# Side-chain swaps in an antibody Fv against an archaeal winged helix protein

The target is a winged helix DNA-binding domain-containing protein from a Thermoprotei archaeon.

Target sequence, possibly a single domain: MGLSEILKTANKIDPLLSNTTRLLILASLYIIGPMYEADLVKFLKISWGKLASHLTKLEEAGYIKKQIVIGEDRPRVLVKPTKLGITKLHQHLETLTQLHQTLKKHTR

Starting Fv, numbered sequentially along each chain: VH: EVQLVESGGGLVQPGGSLRLSCAASGFTFDNYSMHWVRQAPGKGLEWVASIYAYIDRTSYADSVKGRFTISADTSKNTAYLQMNSLRAEDTAVYYCARLYLDSPFSRYFDYWGQGTLVTVSS VL: DIQMTQSPSSLSASVGDRVTITCRASQSINNNLAWYQQKPGKAPKLLIYSASTLQSGVPSRFSGSRSGTDFTLTISSLQPEDFATYYCQQHNFGRSTFGQGTKVEIK

Every structure and outcome described here comes from computational prediction, and none from laboratory measurement.

## The heavy-chain loops and the target's Tyr30–Pro34 stretch

The first trial applies VH Arg57→Tyr + VH Leu101→Glu + VH Arg107→Lys to the starting design, and is predicted to impair binding severely. Before the swaps, VH Arg57 in CDR-H2 lies against target Tyr30 and Ile31 and hydrogen-bonds to their backbone. In CDR-H3, VH Leu101 rests on target Pro34 and VH Arg107 bonds to the backbone of target Ile32. The variant cannot be placed reliably, and the harm cannot be assigned to any one swap. The start remains the incumbent, the best design so far.

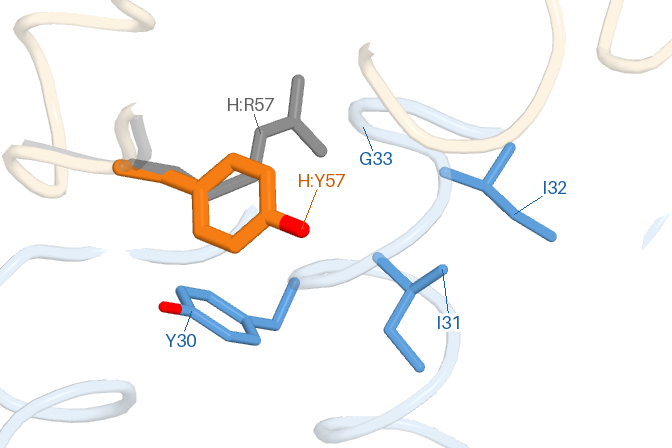
VH Arg57→Tyr near target Tyr30, Ile31 and Ile32, overlaid on the earlier pose, with the old side chain gray, the new one orange and target residues blue. These views use one predicted model apiece and draw its polar contacts as dashes; some don't hold up in repeat predictions, and the text doesn't count them.

With VH Asn31→Phe + VH Leu101→Tyr + VH Pro104→Phe, predicted binding is essentially unchanged. VH Asn31, in CDR-H1, only grazes target Lys80, whereas phenylalanine covers Gln67, Leu78 and Lys80. VH Tyr101 keeps target Pro34 and adds a backbone hydrogen bond to Tyr36. In CDR-H3, VH Phe104 turns slight contact with target Met35 and Asp39 into packing that extends to Ile32 and Phe43, with a backbone bond to Asp39. The pose also shifts. These added contacts do not explain the flat result, and the swaps are not kept.

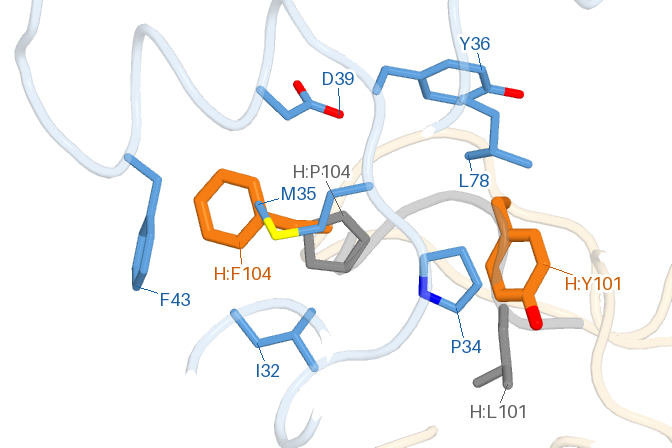
VH Pro104→Phe and VH Leu101→Tyr among target Ile32, Pro34, Met35, Tyr36, Asp39 and Phe43.

For VH Tyr52→Arg + VH Asp102→Tyr + VH Phe105→Asn, the predicted effect is strongly negative. Originally VH Tyr52 in CDR-H2 brushes target Pro34, while in CDR-H3 VH Asp102 sits against target Leu78 and VH Phe105 skims Asp39. No dependable pose emerges afterwards. The lost aromatic rings may have supported the loops, but the trial does not separate the causes.

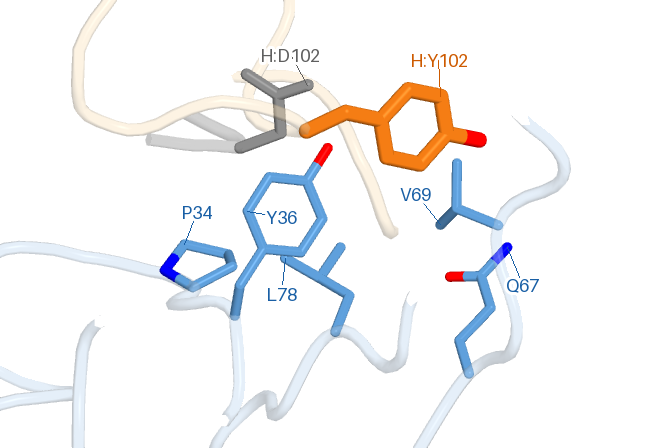
VH Asp102→Tyr with target Pro34, Tyr36 and Leu78.

On its own, VH Arg57→Phe is expected to hurt. Phenylalanine has no side-chain donor to replace arginine's hydrogen bonds to the backbone of target Tyr30 and Ile31, and the complex becomes uncertain. The inference is that a hydrophobic ring is not enough here, even beside hydrophobic target residues.

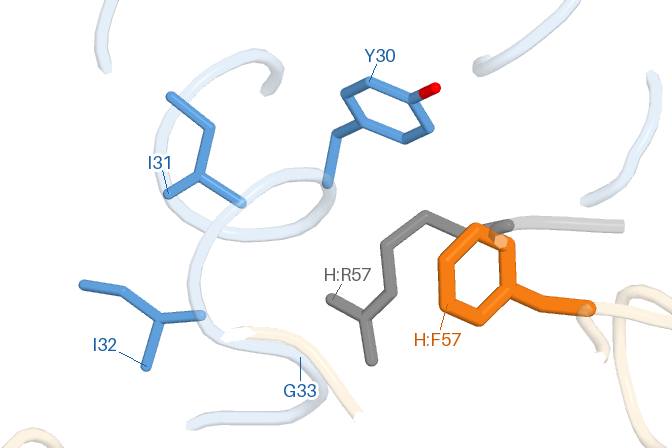
VH Arg57→Phe beside target Tyr30, Ile31 and Ile32.

Predicted binding is greatly reduced by VH Asn31→Tyr + VH Tyr54→Leu + VH Arg57→Ile. VH Asn31 starts at the margin of target Lys80, and VH Tyr54 in CDR-H2 lightly touches target Lys65 and Pro81–Lys83. The variant has no trustworthy pose. Isoleucine cannot make the hydrogen bonds of VH Arg57, which is a plausible cause, though the other swaps may contribute.

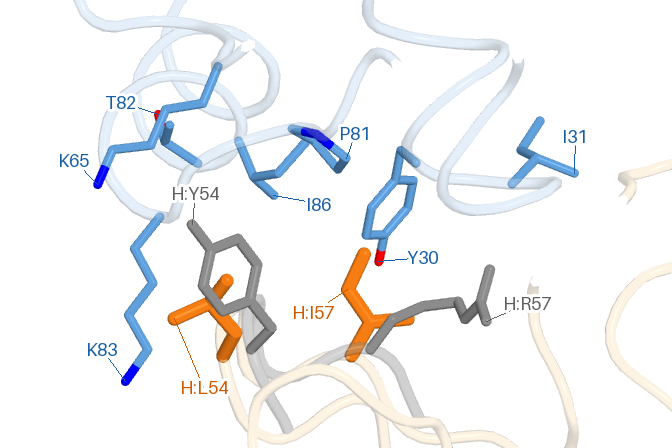
VH Arg57→Ile and VH Tyr54→Leu near target Tyr30, Ile31 and Pro81–Lys83, overlaid on the earlier pose.

VH Arg107→Met leaves predicted binding about where it was. The hydrogen bond to the backbone of target Ile32 disappears, and methionine finds no lasting contact. Elsewhere in CDR-H3, VH Leu101 moves from target Pro34 to Ile32, VH Pro104 meets target Asp39, and VH Phe105 meets target Phe43. This repacking may offset the lost bond, but the incumbent stays.

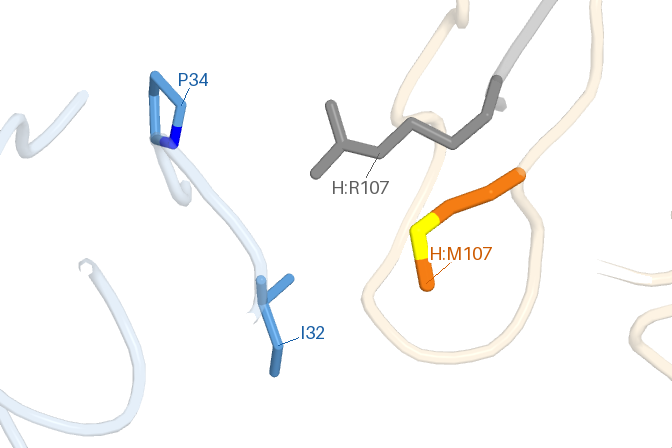
VH Arg107→Met with target Ile32 and Pro34.

VH Arg57→Tyr, now tried alone, is predicted to impair binding heavily. Arginine's hold on target Tyr30 and Ile31 gives way to an unresolved pose. Tyrosine can donate a hydrogen bond, but its rigid ring probably cannot present the hydroxyl where arginine's flexible chain reaches. This swap alone would suffice to account for the first trial's outcome.

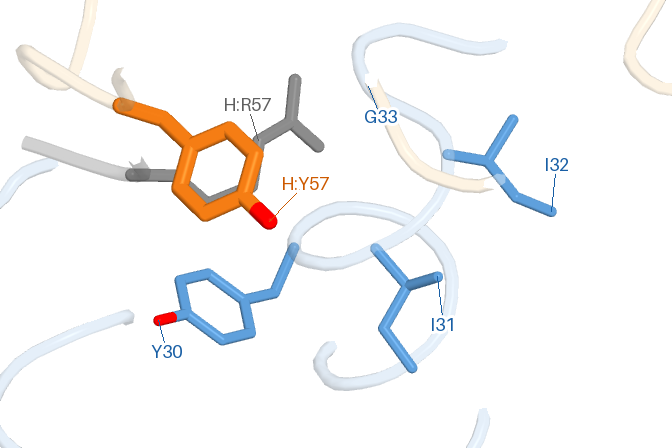
VH Arg57→Tyr beside target Tyr30, Ile31 and Ile32.

The predicted effect of VH Arg107→Val is negative. Like methionine, valine gives up the bond to target Ile32 and makes no stable contact, while VH Leu101 gains target Ile32 and VH Pro104 gains Asp39. The contact between VH Phe105 and target Phe43 does not appear this time. Since methionine is tolerated, the lost bond seems an incomplete explanation, and a short, branched side chain may support the loop less well.

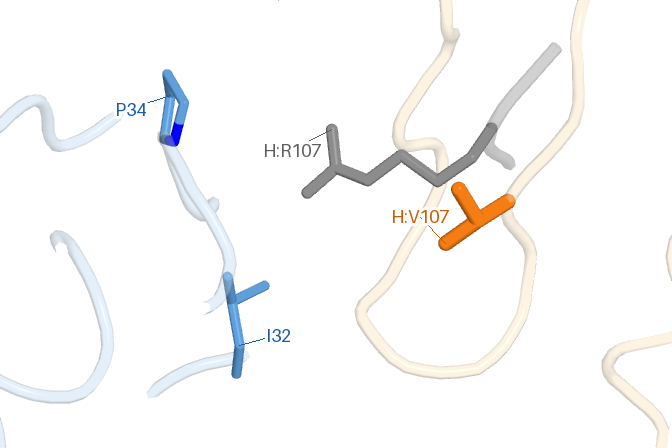
VH Arg107→Val with target Ile32 and Pro34.

## CDR-H3 around target Tyr36, and the neighboring loops

VH Asp102→Glu is expected neither to help nor to hurt. The longer acid trades contact with target Leu78 for contact with Tyr36. Neither partner complements its charge, so the exchange is plausibly even, and the starting design is still the incumbent.

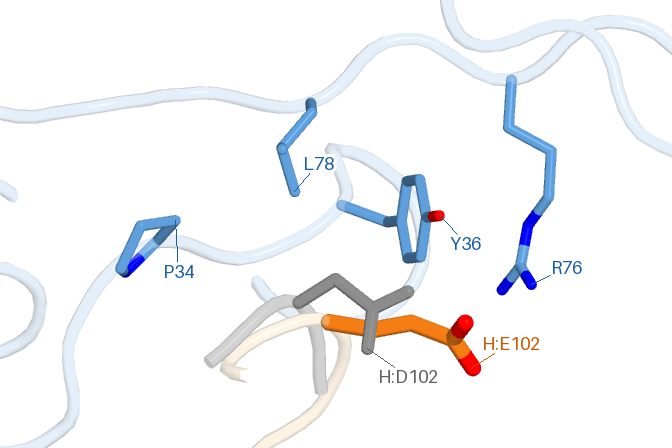
VH Asp102→Glu with target Tyr36 and Leu78.

VH Leu101→Met + VH Asp102→Pro + VL Phe93→Pro is predicted to improve binding. VH Met101 extends leucine's contact with target Pro34 to Gly33. VH Pro102 leaves target Leu78 to lie against Tyr36, with a hydrogen bond between their backbones. In CDR-L3, VL Phe93 had rested on target Ile31 and Ile32, whereas proline has no persistent contact at this stage.

Other residues also close in: VH Asn31 on target Leu78, VH Tyr52 on Pro81 and VH Tyr54 on Lys80. A flexible methionine beside a loop-stiffening proline may seat the Fv better, but no swap can be credited individually. All three pass into the new incumbent.

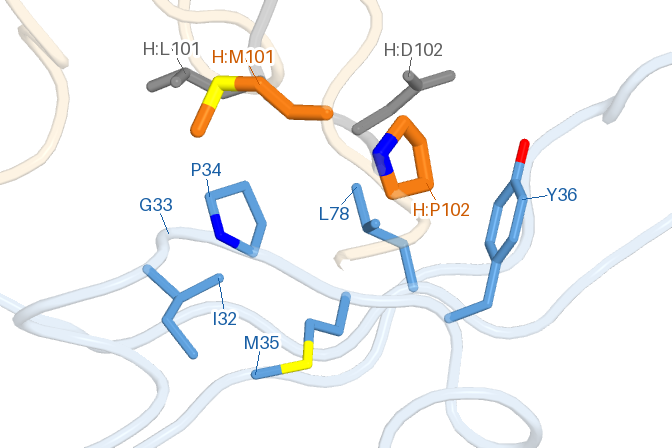
VH Asp102→Pro and VH Leu101→Met with target Gly33, Pro34, Tyr36 and Leu78.

On this background, VH Arg57→Lys is expected to help. In the incumbent, arginine packs against target Tyr30 and Ile31 but bonds only to the backbone of Tyr30. Lysine bonds to the backbone of both and keeps the Tyr30 packing, although its Ile31 packing and a bond from VH Asn31 to target Gln67 are lost. Lysine retains the length, flexibility and positive charge that the aromatic swaps remove, and its compact tip may fit the backbone carbonyls better. It is carried forward.

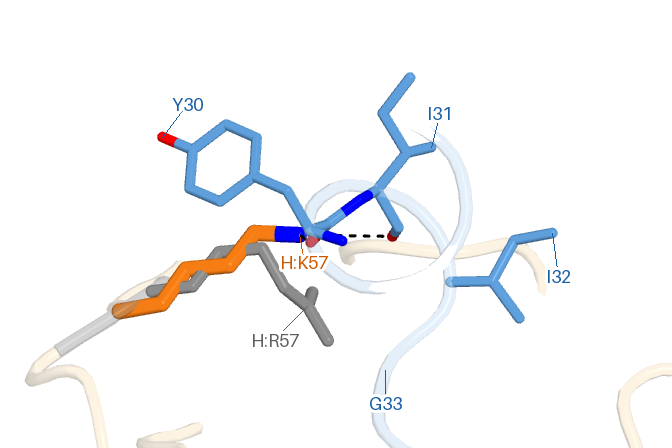
VH Arg57→Lys beside target Tyr30, Ile31 and Ile32.

Predicted binding is reduced with VH Asn31→Asp + VH Tyr54→Leu + VH Tyr100→Ser. VH Asp31 forms a salt bridge with target Lys80, replacing asparagine's hydrogen bond to it and contact with Leu78. VH Leu54 only skirts target Lys80 and Pro81, which tyrosine had covered. In CDR-H3, VH Ser100 loses tyrosine's bond to target Glu72. VH Met101 gains target Leu78, but VH Pro102 loses its backbone bond to Tyr36. The losses together appear to outweigh the new charge pair, and the incumbent holds.

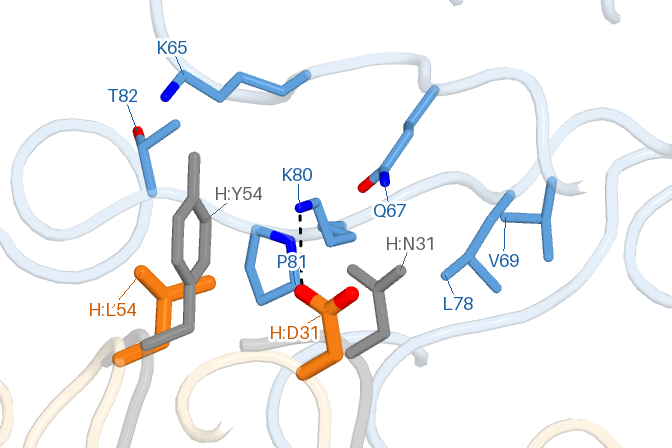
VH Asn31→Asp and VH Tyr54→Leu with target Leu78, Lys80 and Pro81.

VL Gly94→Lys, in CDR-L3, has no appreciable predicted effect. Neither residue engages the target consistently, so the added charge presumably has no partner there. Glycine is retained.

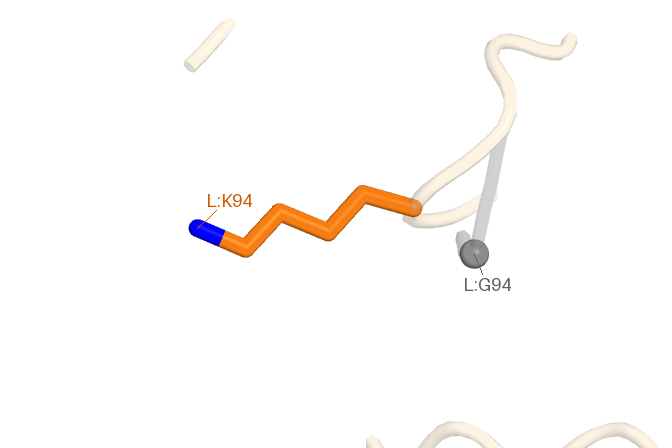
VL Gly94→Lys, with no target residue near enough to draw.

## The target's Leu78–Ile86 surface and the adjoining loop

VH Asn31→Asp + VH Tyr52→Trp + VH Lys57→Tyr is expected to hurt considerably. VH Asp31 again pairs with target Lys80, and VH Trp52 adds target Gly33 to tyrosine's contacts with Pro34 and Pro81. VH Tyr57, however, loses lysine's backbone bonds and scarcely reaches target Tyr30 and Ile31. VH Ile55 in CDR-H2 also comes away from target Pro81 and Thr82. New hydrogen bonds to target Tyr36, Asp39 and Pro81 do not compensate. Given its earlier result alone, tyrosine at VH 57 is the likeliest cause.

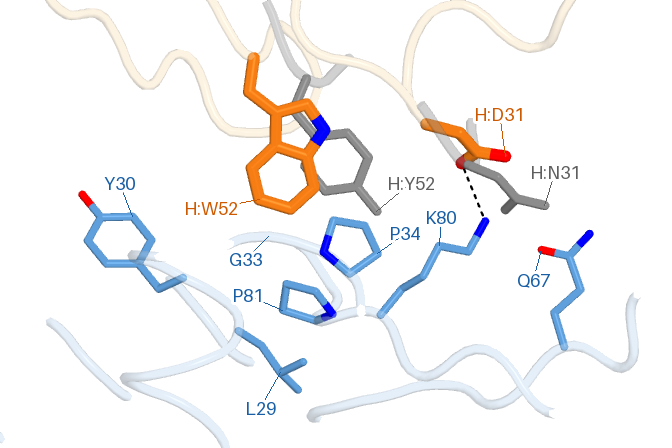
VH Tyr52→Trp and VH Asn31→Asp with target Gly33, Pro34, Lys80 and Pro81.

For VH Tyr100→Val, the predicted effect is positive. Valine gives up the hydrogen bond to target Glu72 and has no regular target contact, so the benefit seems indirect. VH Met101 now reaches target Tyr36 and Leu78, and VH Ile55 reaches Lys83. VH Pro102 loses its packing and backbone bond with target Tyr36 and lies against Ile32, Gly33 and Pro34, while VH Pro104 leaves Asp39.

A smaller residue may let CDR-H3 settle differently. Serine here also accompanied a move of VH Met101 onto target Leu78, but its companion swaps obscure whether size alone is enough. The valine variant becomes the incumbent.

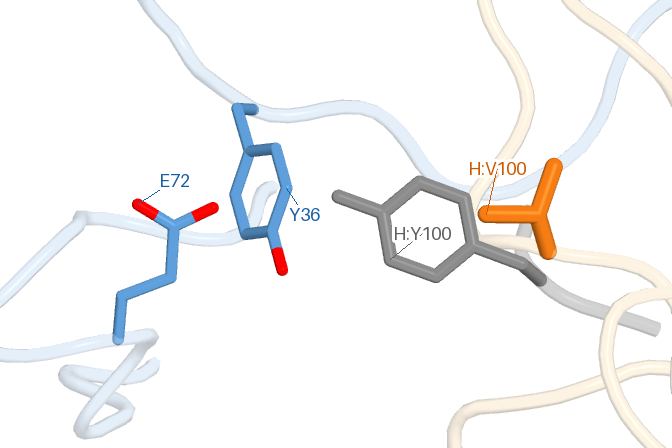
VH Tyr100→Val with target Tyr36 and Glu72.

VH Asn31→Asp + VH Lys57→Thr + VH Pro102→Tyr is predicted to impair binding greatly. The salt bridge from VH Asp31 to target Lys80 returns, but VH Thr57, much shorter than lysine, makes no backbone bonds and only grazes target Tyr30. VH Tyr102 leaves proline's site on target Ile32–Pro34 for Tyr36 and Leu78, with a backbone bond to Tyr36. CDR-H3 gains contacts with target Asp39 as CDR-H2 loses some with Pro81 and Lys83. The swaps at VH 57 and 102 could each contribute, and the variant is set aside.

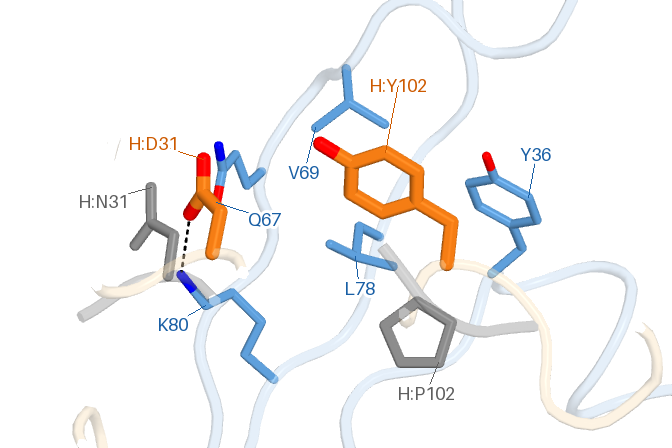
VH Pro102→Tyr and VH Asn31→Asp with target Tyr36, Leu78 and Lys80, the earlier binder overlaid on the new pose.

Predicted binding is also sharply reduced by VH Asn31→Phe + VH Ile55→Lys + VH Lys57→Asp. In the incumbent, VH Asn31 contacts target Leu78 and Lys80, and VH Ile55 nestles among target Tyr30, Pro81, Thr82, Lys83 and Ile86. The variant yields no credible pose. Lysine would bring a charge into a largely nonpolar site beside target Lys83, and aspartate would face the backbone oxygens to which VH Lys57 donates. Both are plausible liabilities, though neither is isolated.

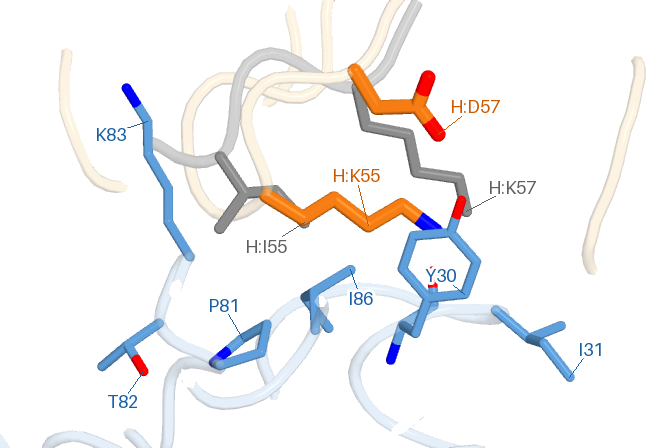
VH Ile55→Lys and VH Lys57→Asp near target Tyr30, Ile31, Pro81, Lys83 and Ile86, overlaid on the earlier pose.

VH Pro102→Leu has a large negative predicted effect. Leucine abandons target Ile32–Pro34 for Tyr36 and Leu78, and VH Met101 loses Tyr36. As with tyrosine at this position, VH Tyr52 loses target Pro81 and VH Ile55 loses Lys83. New CDR-H3 contacts with target Asp39 and a restored bond from VH Arg107 to target Ile32 do not make up the difference. Proline's value here probably lies in shaping the loop, which hydrophobic bulk cannot replace.

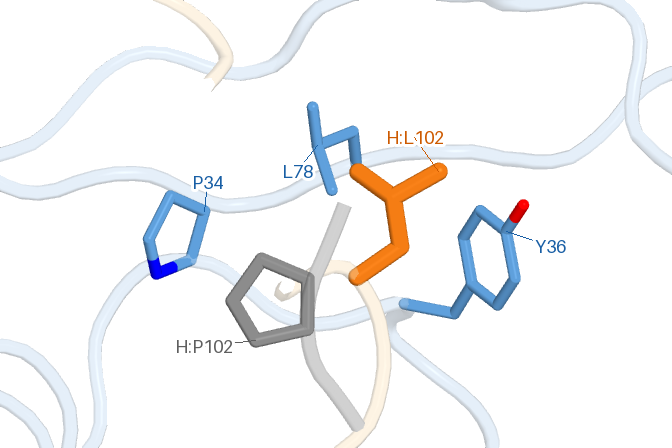
VH Pro102→Leu with target Pro34, Tyr36 and Leu78, the earlier binder overlaid on the new pose.

## The interface as a whole

The best design carries VH Arg57→Lys + VH Tyr100→Val + VH Leu101→Met + VH Asp102→Pro + VL Phe93→Pro. Its predicted binding is much improved over the start, and its interface is modelled with confidence.

Final sequence: VH: EVQLVESGGGLVQPGGSLRLSCAASGFTFDNYSMHWVRQAPGKGLEWVASIYAYIDKTSYADSVKGRFTISADTSKNTAYLQMNSLRAEDTAVYYCARLVMPSPFSRYFDYWGQGTLVTVSS VL: DIQMTQSPSSLSASVGDRVTITCRASQSINNNLAWYQQKPGKAPKLLIYSASTLQSGVPSRFSGSRSGTDFTLTISSLQPEDFATYYCQQHNPGRSTFGQGTKVEIK

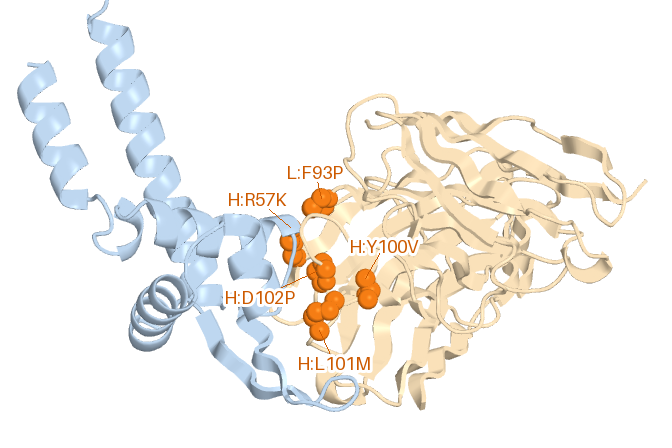
The final complex, with the target pale blue, the binder pale orange and side chains that differ from the start as orange spheres.

In CDR-H2, the predictions favor a long, flexible, positively charged donor at VH 57 for the backbone of target Tyr30 and Ile31, with lysine ahead of arginine. Nonpolar VH Ile55 fills the site between target Tyr30 and Pro81–Ile86, and acidic VH Asp56 pairs with target Lys83. VH Tyr52 and Tyr54 cover target Pro34, Lys80 and Pro81, while VH Asn31 in CDR-H1 bonds to Lys80. Support for these surrounding residues comes from the modelled contacts, as none is swapped alone.

In CDR-H3, the predictions favor valine over tyrosine at VH 100, flexible, nonpolar methionine at VH 101 across target Pro34, Tyr36 and Leu78, and proline at VH 102 against target Ile32–Pro34. VH Ser103 and Pro104 meet target Asp39 and Phe43, and in this final arrangement VL Pro93 rests on target Ile31 and Ile32.

The predictions argue most directly against aromatic rings at VH 57, leucine at VH 102 and, on the starting background, valine at VH 107. Short or acidic residues at VH 57 and a charge at VH 55 are also suspect, though they appear only in combinations. Extra contacts alone bring no dependable predicted gain. The favored binder keeps CDR-H2 seated on the target's Tyr30 and Pro81 surface while CDR-H3 fits closely around its Pro34 loop.